How can a small protein cover an oily patch of surface while also satisfying the charges around it? That is the problem posed by this target, a colicin D immunity protein domain-containing protein from Pseudomonadota. Its largely helical site presents leucine, valine and isoleucine side chains among arginines and acidic residues, and a binder must accommodate both kinds of chemistry.

Target sequence: MKRFPAIESVLKTIFNAEDGLSEDVAIRLYQRTAKSSYSNLKAELEEAFASDAVCWRDMLLTEEYEVFDADSEQEAKAYARKILWDPLFLRAPEQ

Starting design, a 90-residue minibinder: NNMRVNFNYGGVPLSLTSRIYLKIADIVYKIIAKLLDIIDKLDPESKLGRKMINKLLKIIFKLIRFMRWLSRKVRKIEEKRYRKRKGLPQ

In silico complex, binder last:
Amino acid sequence: MKRFPAIESVLKTIFNAEDGLSEDVAIRLYQRTAKSSYSNLKAELEEAFASDAVCWRDMLLTEEYEVFDADSEQEAKAYARKILWDPLFLRAPEQ
Amino acid sequence: NNMRVNFNYGGVPLSLTSRIYLKIADIVYKIIAKLLDIIDKLDPESKLGRKMINKLLKIIFKLIRFMRWLSRKVRKIEEKRYRKRKGLPQ
């Protein structure tokens, strides 16, 4: 069993560059589907971002899909936070 | 603007078949964007709104799978053309 099946499914089905979606359209689609289609997604993200053992470069660029070819682990983790965490859990200020 | 798939294989023009597939993919991308615009206008708190949103999302994912299929066809065609030009194994 893969350690982060919901994260992998999101990356493979929504953020795969081969699909030809812009980042903006992919994020919009993700926001519409994430909580209803990916149970345990928030828990997986919390664990993955807290763990020092997770290699985000490898999670974003696999034999099966390509999301982002980062130049460093720090860049990969930052990109993953931008597309996976921030759209769902970084609240916009109430205005 | 539409996301552009990068199919640059040595700087030569793409085959006619590949250009047709990419034009079809561009049309499908625009349909996906319009469906998302429709979703944005629906009430996610109503039963009817949620039902319609889910139906449209299912359609969108089918279209995404079709776009992926088109991208893979272009890649296969252009990789074969590139290998032939370079004398590489098919």

The binder meets the site with two helices and an N-terminal loop. Helix 1 runs past target L21, R28 and R32, while helix 2 reaches from target T33 to E18. All structures and outcomes here are computational predictions, untested by experiment. Each trial starts from the best design so far, and its mutations are carried forward only if they improve on it.

## Trial 1: R72→M

The predicted effect of R72→M on target engagement is neutral, so the starting design stays. In helix 2, R72 lies against target E18 and forms a salt bridge with it, whereas methionine finds no lasting partner. The bridge appears dispensable, perhaps because binder R75 also pairs with that glutamate.

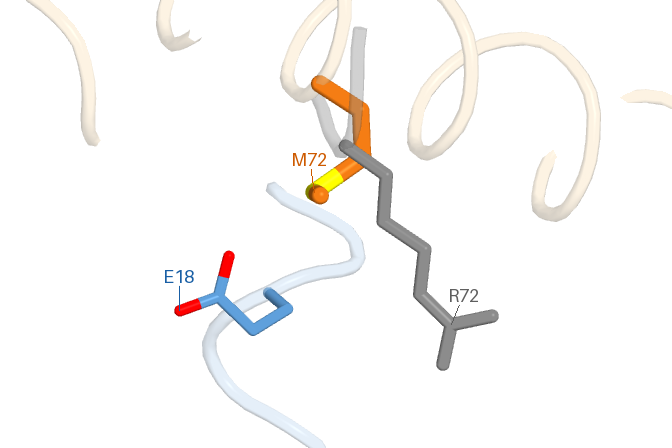
R72→M beside target E18, with the old side chain in gray, the new one in orange and the target residue in blue. Here and below, any dashes link polar atoms that lie close in one sampled model; the discussion ignores those that don't recur across predictions.

## Trial 2: I32→V

Once I32→V is made, the modelled interaction is strengthened, and this becomes the best design so far. The isoleucine in helix 1 rests on target L21; valine, one carbon smaller, only grazes target V25. Elsewhere, binder V5 gains contact with target E18. The benefit may come from the way the binder settles around the smaller side chain.

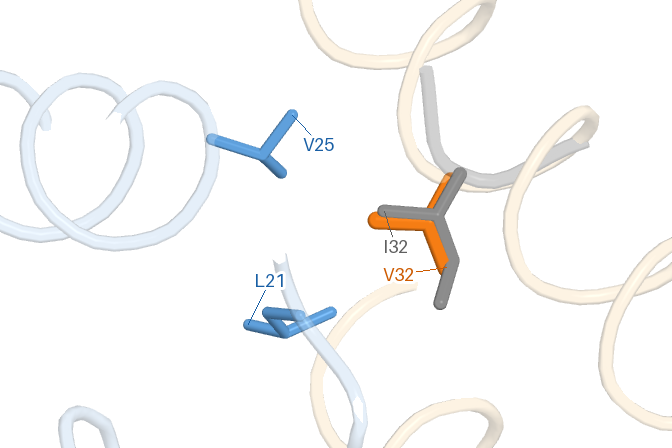
I32→V with target L21 and V25.

## Trial 3: N2→S and R72→P

The N2→S, R72→P variant is predicted to bind far more weakly than the best design so far. In the loop, N2 hydrogen-bonds to target Y79, while serine merely brushes target S22. Proline loses the salt bridge to target E18, and binder Y29 loses its hydrogen bond to target S22. Since methionine is tolerated at position 72, distortion of helix 2 by proline is a plausible cause, though the loop mutation may contribute.

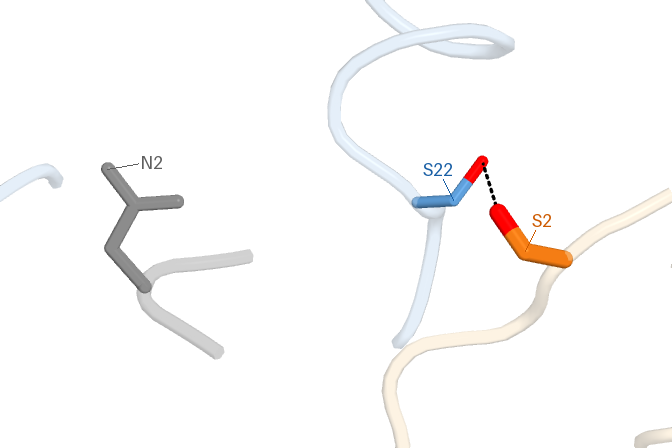
N2→S near target S22, with the old binder laid onto the new pose.

## Trial 4: F61→M

F61→M reduces predicted engagement relative to the best design so far. From helix 2, the phenylalanine covers target I14, L29 and T33. Methionine keeps target L29 and reaches T13, but gives up the other two. Both side chains are nonpolar, which suggests that the broad, rigid ring fits this patch better than a flexible chain.

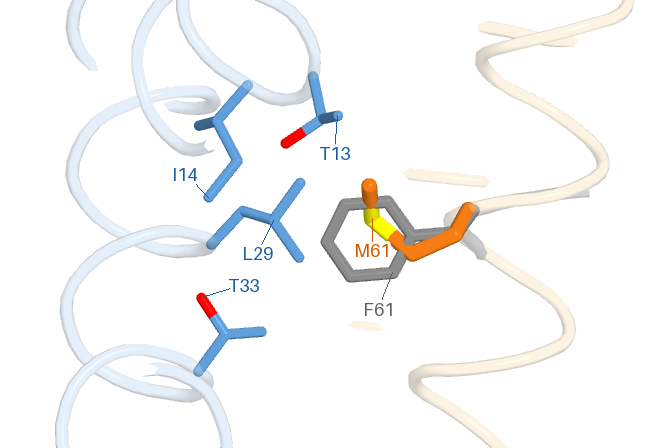
F61→M with target T13, I14, L29 and T33.

## Trial 5: M3→W and I39→D

With M3→W and I39→D in place, the computed interaction is severely undermined. In the loop, tryptophan keeps contact with target S22 and E23 but trades F15 for L21. In helix 1, aspartate replaces packing against target R32 with a salt bridge. Binder V32 gains contact with target L21 as binder Y29 and M67 lose it, and binder V5 leaves target E18. Disturbed packing may outweigh the new charge pair, but either mutation could be responsible.

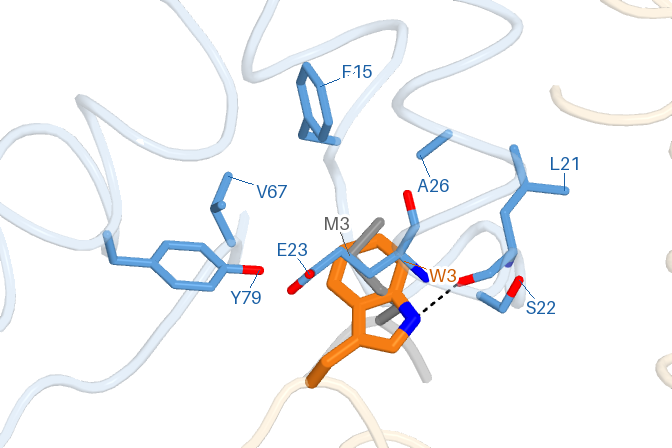
M3→W among target residues including F15, L21, S22 and E23.

## Trial 6: R75→K

The R75→K variant is expected to bind about as well as the best design so far, which stays unchanged. The helix 2 arginine forms a salt bridge with target E18 that dwindles to a faint contact with lysine. Binder R4 meanwhile gains a hydrogen bond to the backbone of target L21. The bridge may contribute little, or the new bond may compensate.

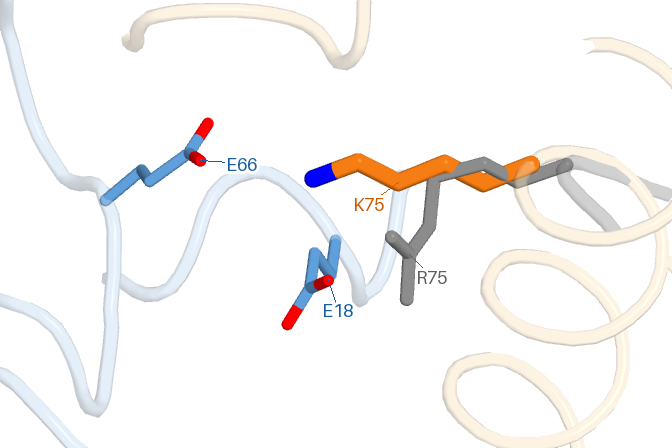
R75→K with target E18 and E66.

## Trial 7: N2→M and M67→Y

Together, N2→M and M67→Y sharply reduce predicted engagement. Methionine in the loop loses the hydrogen bond to target Y79 and only skims target G20, L21 and S22. In helix 2, position 67 shifts from target D19 and L21 to D19 and G20, and binder S71 loses its hydrogen bond to the backbone of target E18. The bulky tyrosine may displace the helix, but its effect cannot be separated from that of the loop mutation.

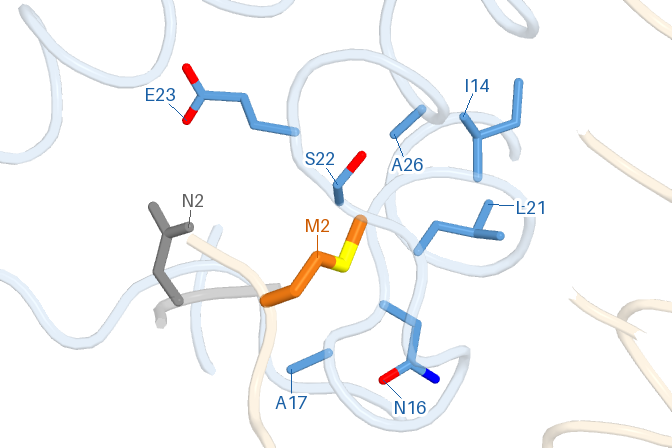
N2→M among target residues including A17, L21, S22 and E23.

## Trial 8: I60→S

Once I60→S is made, the modelled interaction is weakened. The helix 2 isoleucine sits against target L29, and the small, polar serine makes no consistent contact. Binder R4 and R68 gain hydrogen bonds to the target backbone, but these apparently cannot make up for the lost cover over the leucine.

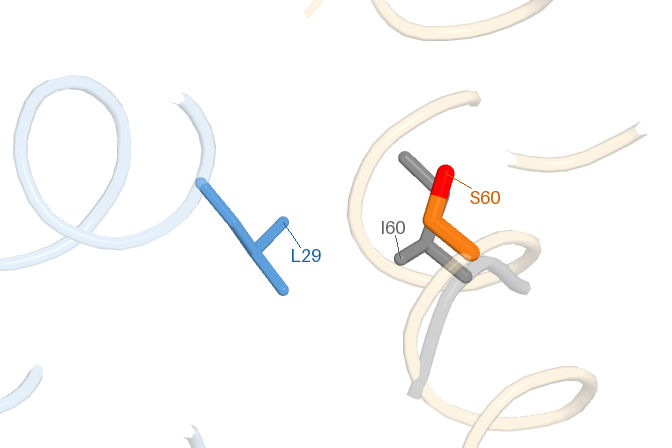
I60→S beside target L29.

## Trial 9: I53→H and F61→A

The variant carrying I53→H and F61→A, both in helix 2, is predicted to be a far weaker binder. It cannot be placed reliably on the target, so its contacts are unknown. Beforehand, I53 has no stable target contact, while F61 covers target I14, L29 and T33. Loss of the ring is the natural suspect given trial 4, although histidine could also disturb the binder's fold.

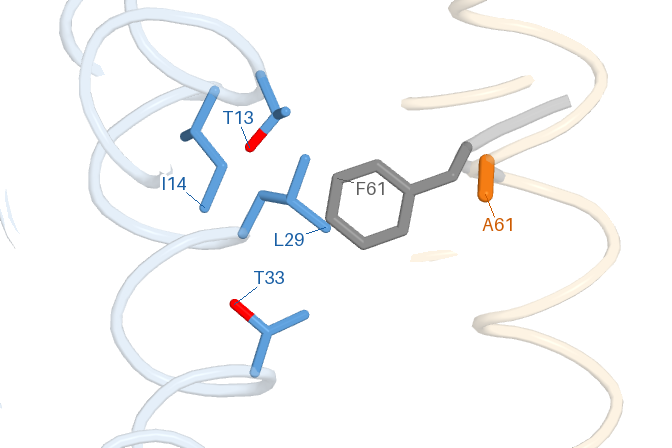
F61→A with target T13, I14, L29 and T33.

## Trial 10: D37→E and I64→Y

D37→E and I64→Y greatly reduce computed engagement, leaving no trustworthy arrangement of the complex. In the best design so far, D37 in helix 1 pairs with target R28, and I64 in helix 2 lies against target D19 and L21. Glutamate preserves the charge, so crowding by tyrosine seems the likelier problem, but neither mutation is tested alone.

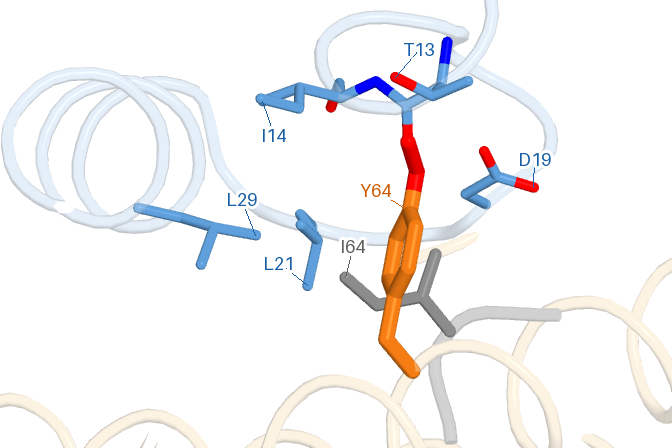
I64→Y with target T13, I14, D19, L21 and L29.

## Trial 11: D37→R

After D37→R, the predicted interaction is undermined. The salt bridge to target R28 disappears, and the new arginine finds no lasting contact. Reversing the charge puts a positive group near the target's arginines, so the result suggests that this part of helix 1 is better kept acidic.

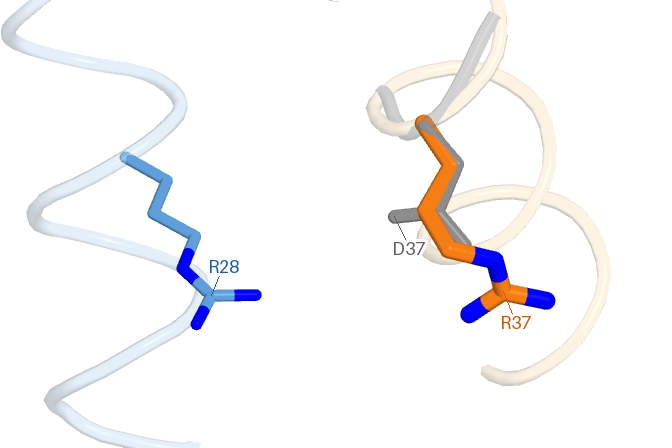
D37→R beside target R28.

## Trial 12: I60→E

The I60→E variant is predicted to be neither clearly stronger nor weaker than the best design so far, and is not kept. Glutamate only grazes target L29, but binder L36 gains contact with target V25, and the backbone of binder D40 hydrogen-bonds to target R32. Binder M67 and R68 lose some packing. Unlike serine, glutamate may be long enough to offer the leucine partial cover.

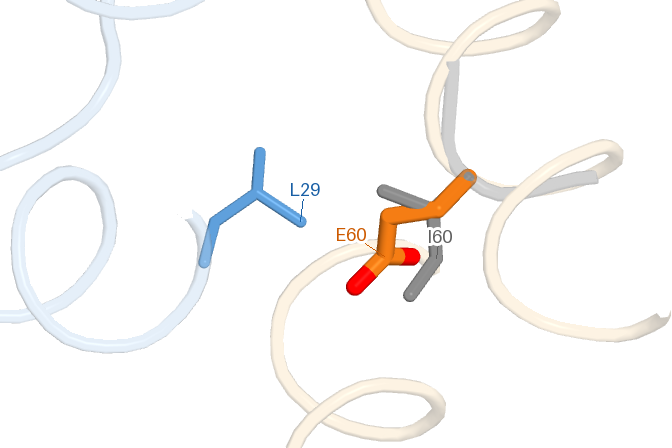
I60→E beside target L29.

## Trial 13: L36→E

The effect of L36→E is a large drop in predicted engagement. The helix 1 leucine nestles against target R28 and L29, whereas the variant has no dependable bound position. Although target arginines are nearby, a carboxylate here probably has to shed water to enter a largely nonpolar space, which is costly.

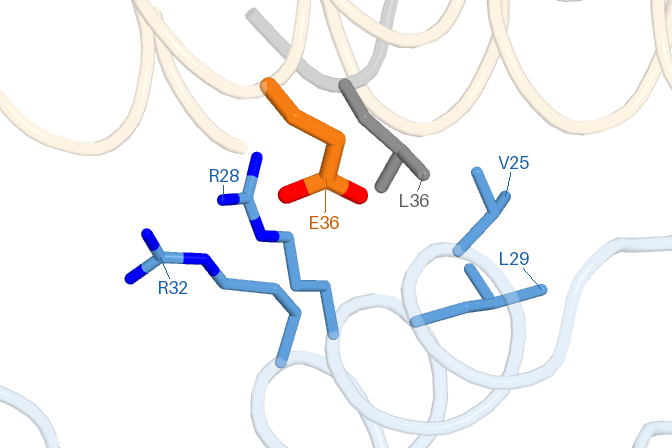
L36→E with target V25, R28, L29 and R32.

## Trial 14: Y29→E

Once Y29→E is made, the modelled interaction is strengthened, giving a new best design so far. The helix 1 tyrosine touches target L21 and V25 and hydrogen-bonds to S22. Glutamate gives up target V25, keeps the other contacts and adds a hydrogen bond to the S22 backbone. A carboxylate can accept bonds from both a hydroxyl and a backbone amide, which may explain the gain. Elsewhere, binder V5 reaches target A17, while binder L36 loses target L29.

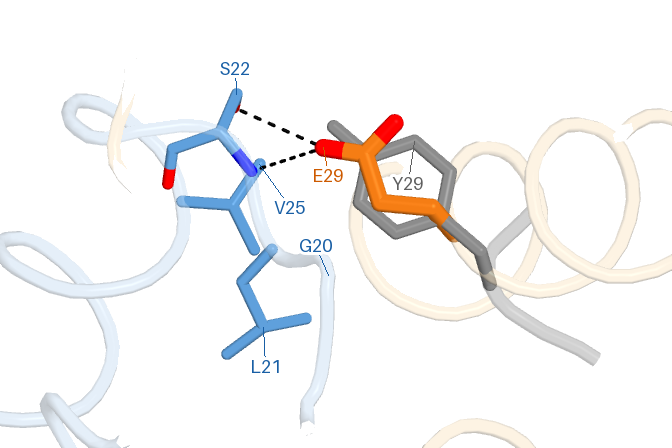
Y29→E with target G20, L21, S22 and V25.

## Trial 15: L57→P and F61→P

Built from that design, the L57→P, F61→P variant is expected to bind far more weakly. Position 57 leaves target T33 and scarcely reaches R32, while position 61 loses its hold on target L29 and T33. Proline lacks the amide hydrogen used in helical hydrogen bonds, so the pair probably deforms helix 2 as well as removing packing.

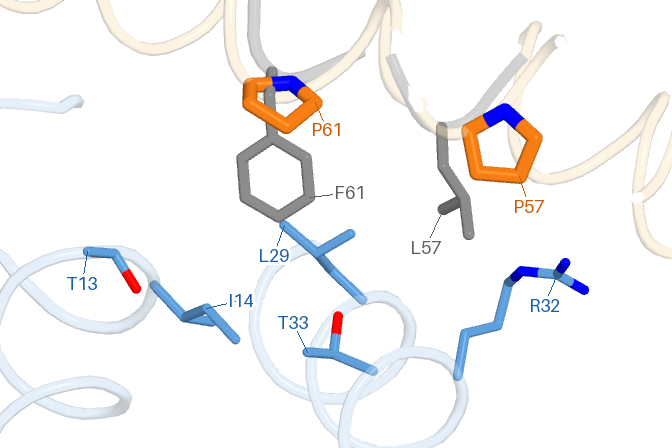
L57→P and F61→P with target T13, I14, L29, R32 and T33.

## Trial 16: R68→L and S71→T

R68→L and S71→T together improve predicted engagement, and both helix 2 mutations are carried forward. Leucine gives up the salt bridge to target D19 but still rests against target E18. Threonine, like serine, touches that glutamate and hydrogen-bonds to its backbone. Binder L36 regains target L29, and binder R75 gains a salt bridge to target E66. The binder may sit better overall, though neither mutation can be credited alone.

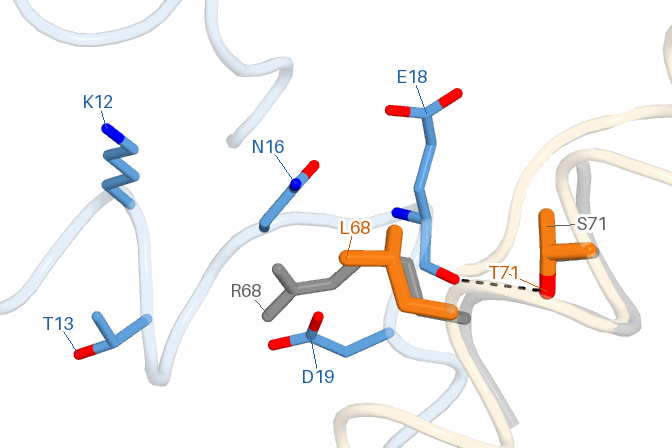
R68→L and S71→T with target K12, T13, N16, E18 and D19.

## Trial 17: K58→A

With K58→A, the computed interaction stays about level with the best design so far, and the mutation is not kept. Neither lysine nor alanine at this helix 2 position makes a persistent contact with the target, which is consistent with the lack of effect.

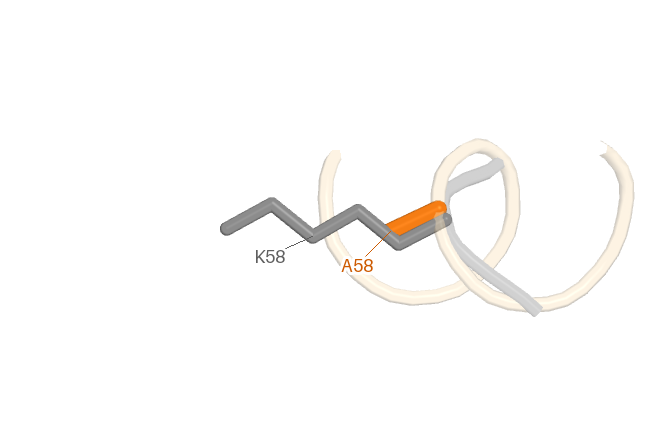
K58→A, with no target residue close enough to be drawn.

## The resulting design and what the target wants

The best design overall carries Y29→E, I32→V, R68→L and S71→T. It is predicted to bind far better than the starting design, and its interface is modelled with confidence.

Final sequence: NNMRVNFNYGGVPLSLTSRIYLKIADIVEKIVAKLLDIIDKLDPESKLGRKMINKLLKIIFKLIRFMLWLTRKVRKIEEKRYRKRKGLPQ

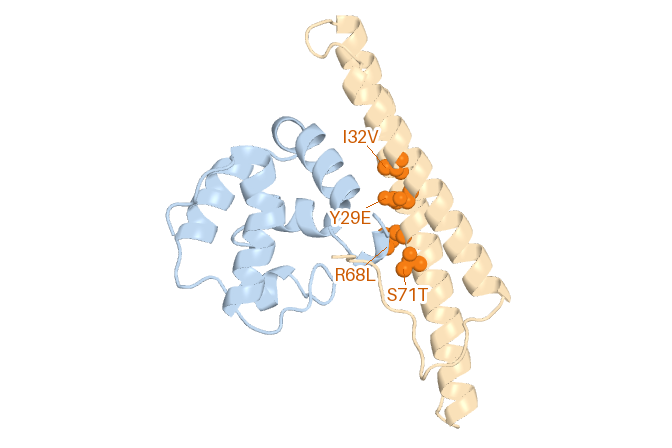
The final complex, with the target in pale blue, the binder in pale orange and the side chains that differ from the start as orange spheres.

The predictions favor a nonpolar core over target I14, L21, L29 and T33. The clearest evidence is for leucine at binder position 36 and phenylalanine at 61. Binder position 60 seems to need reach, accepting isoleucine or glutamate but faring worse with serine. Binder L57, I64 and M67 complete the core, though each is changed only alongside another mutation.

Around this core, the predictions favor acidic binder residues: D37 and D40 facing the target's R28 and R32, and E29 accepting hydrogen bonds from target S22. At binder position 32, valine is preferred to isoleucine. Near target E18, binder L68 and T71 are favored as a pair, while the salt bridge from either binder R72 or R75 can be lost with little predicted cost.

The changes to avoid, by these predictions, are an acid at binder position 36, a positive charge at 37 and loss of the ring at 61. Prolines in helix 2, large aromatics at binder positions 3, 64 and 67, aspartate at 39 and replacements of binder N2 also call for caution, although that evidence comes only from paired mutations.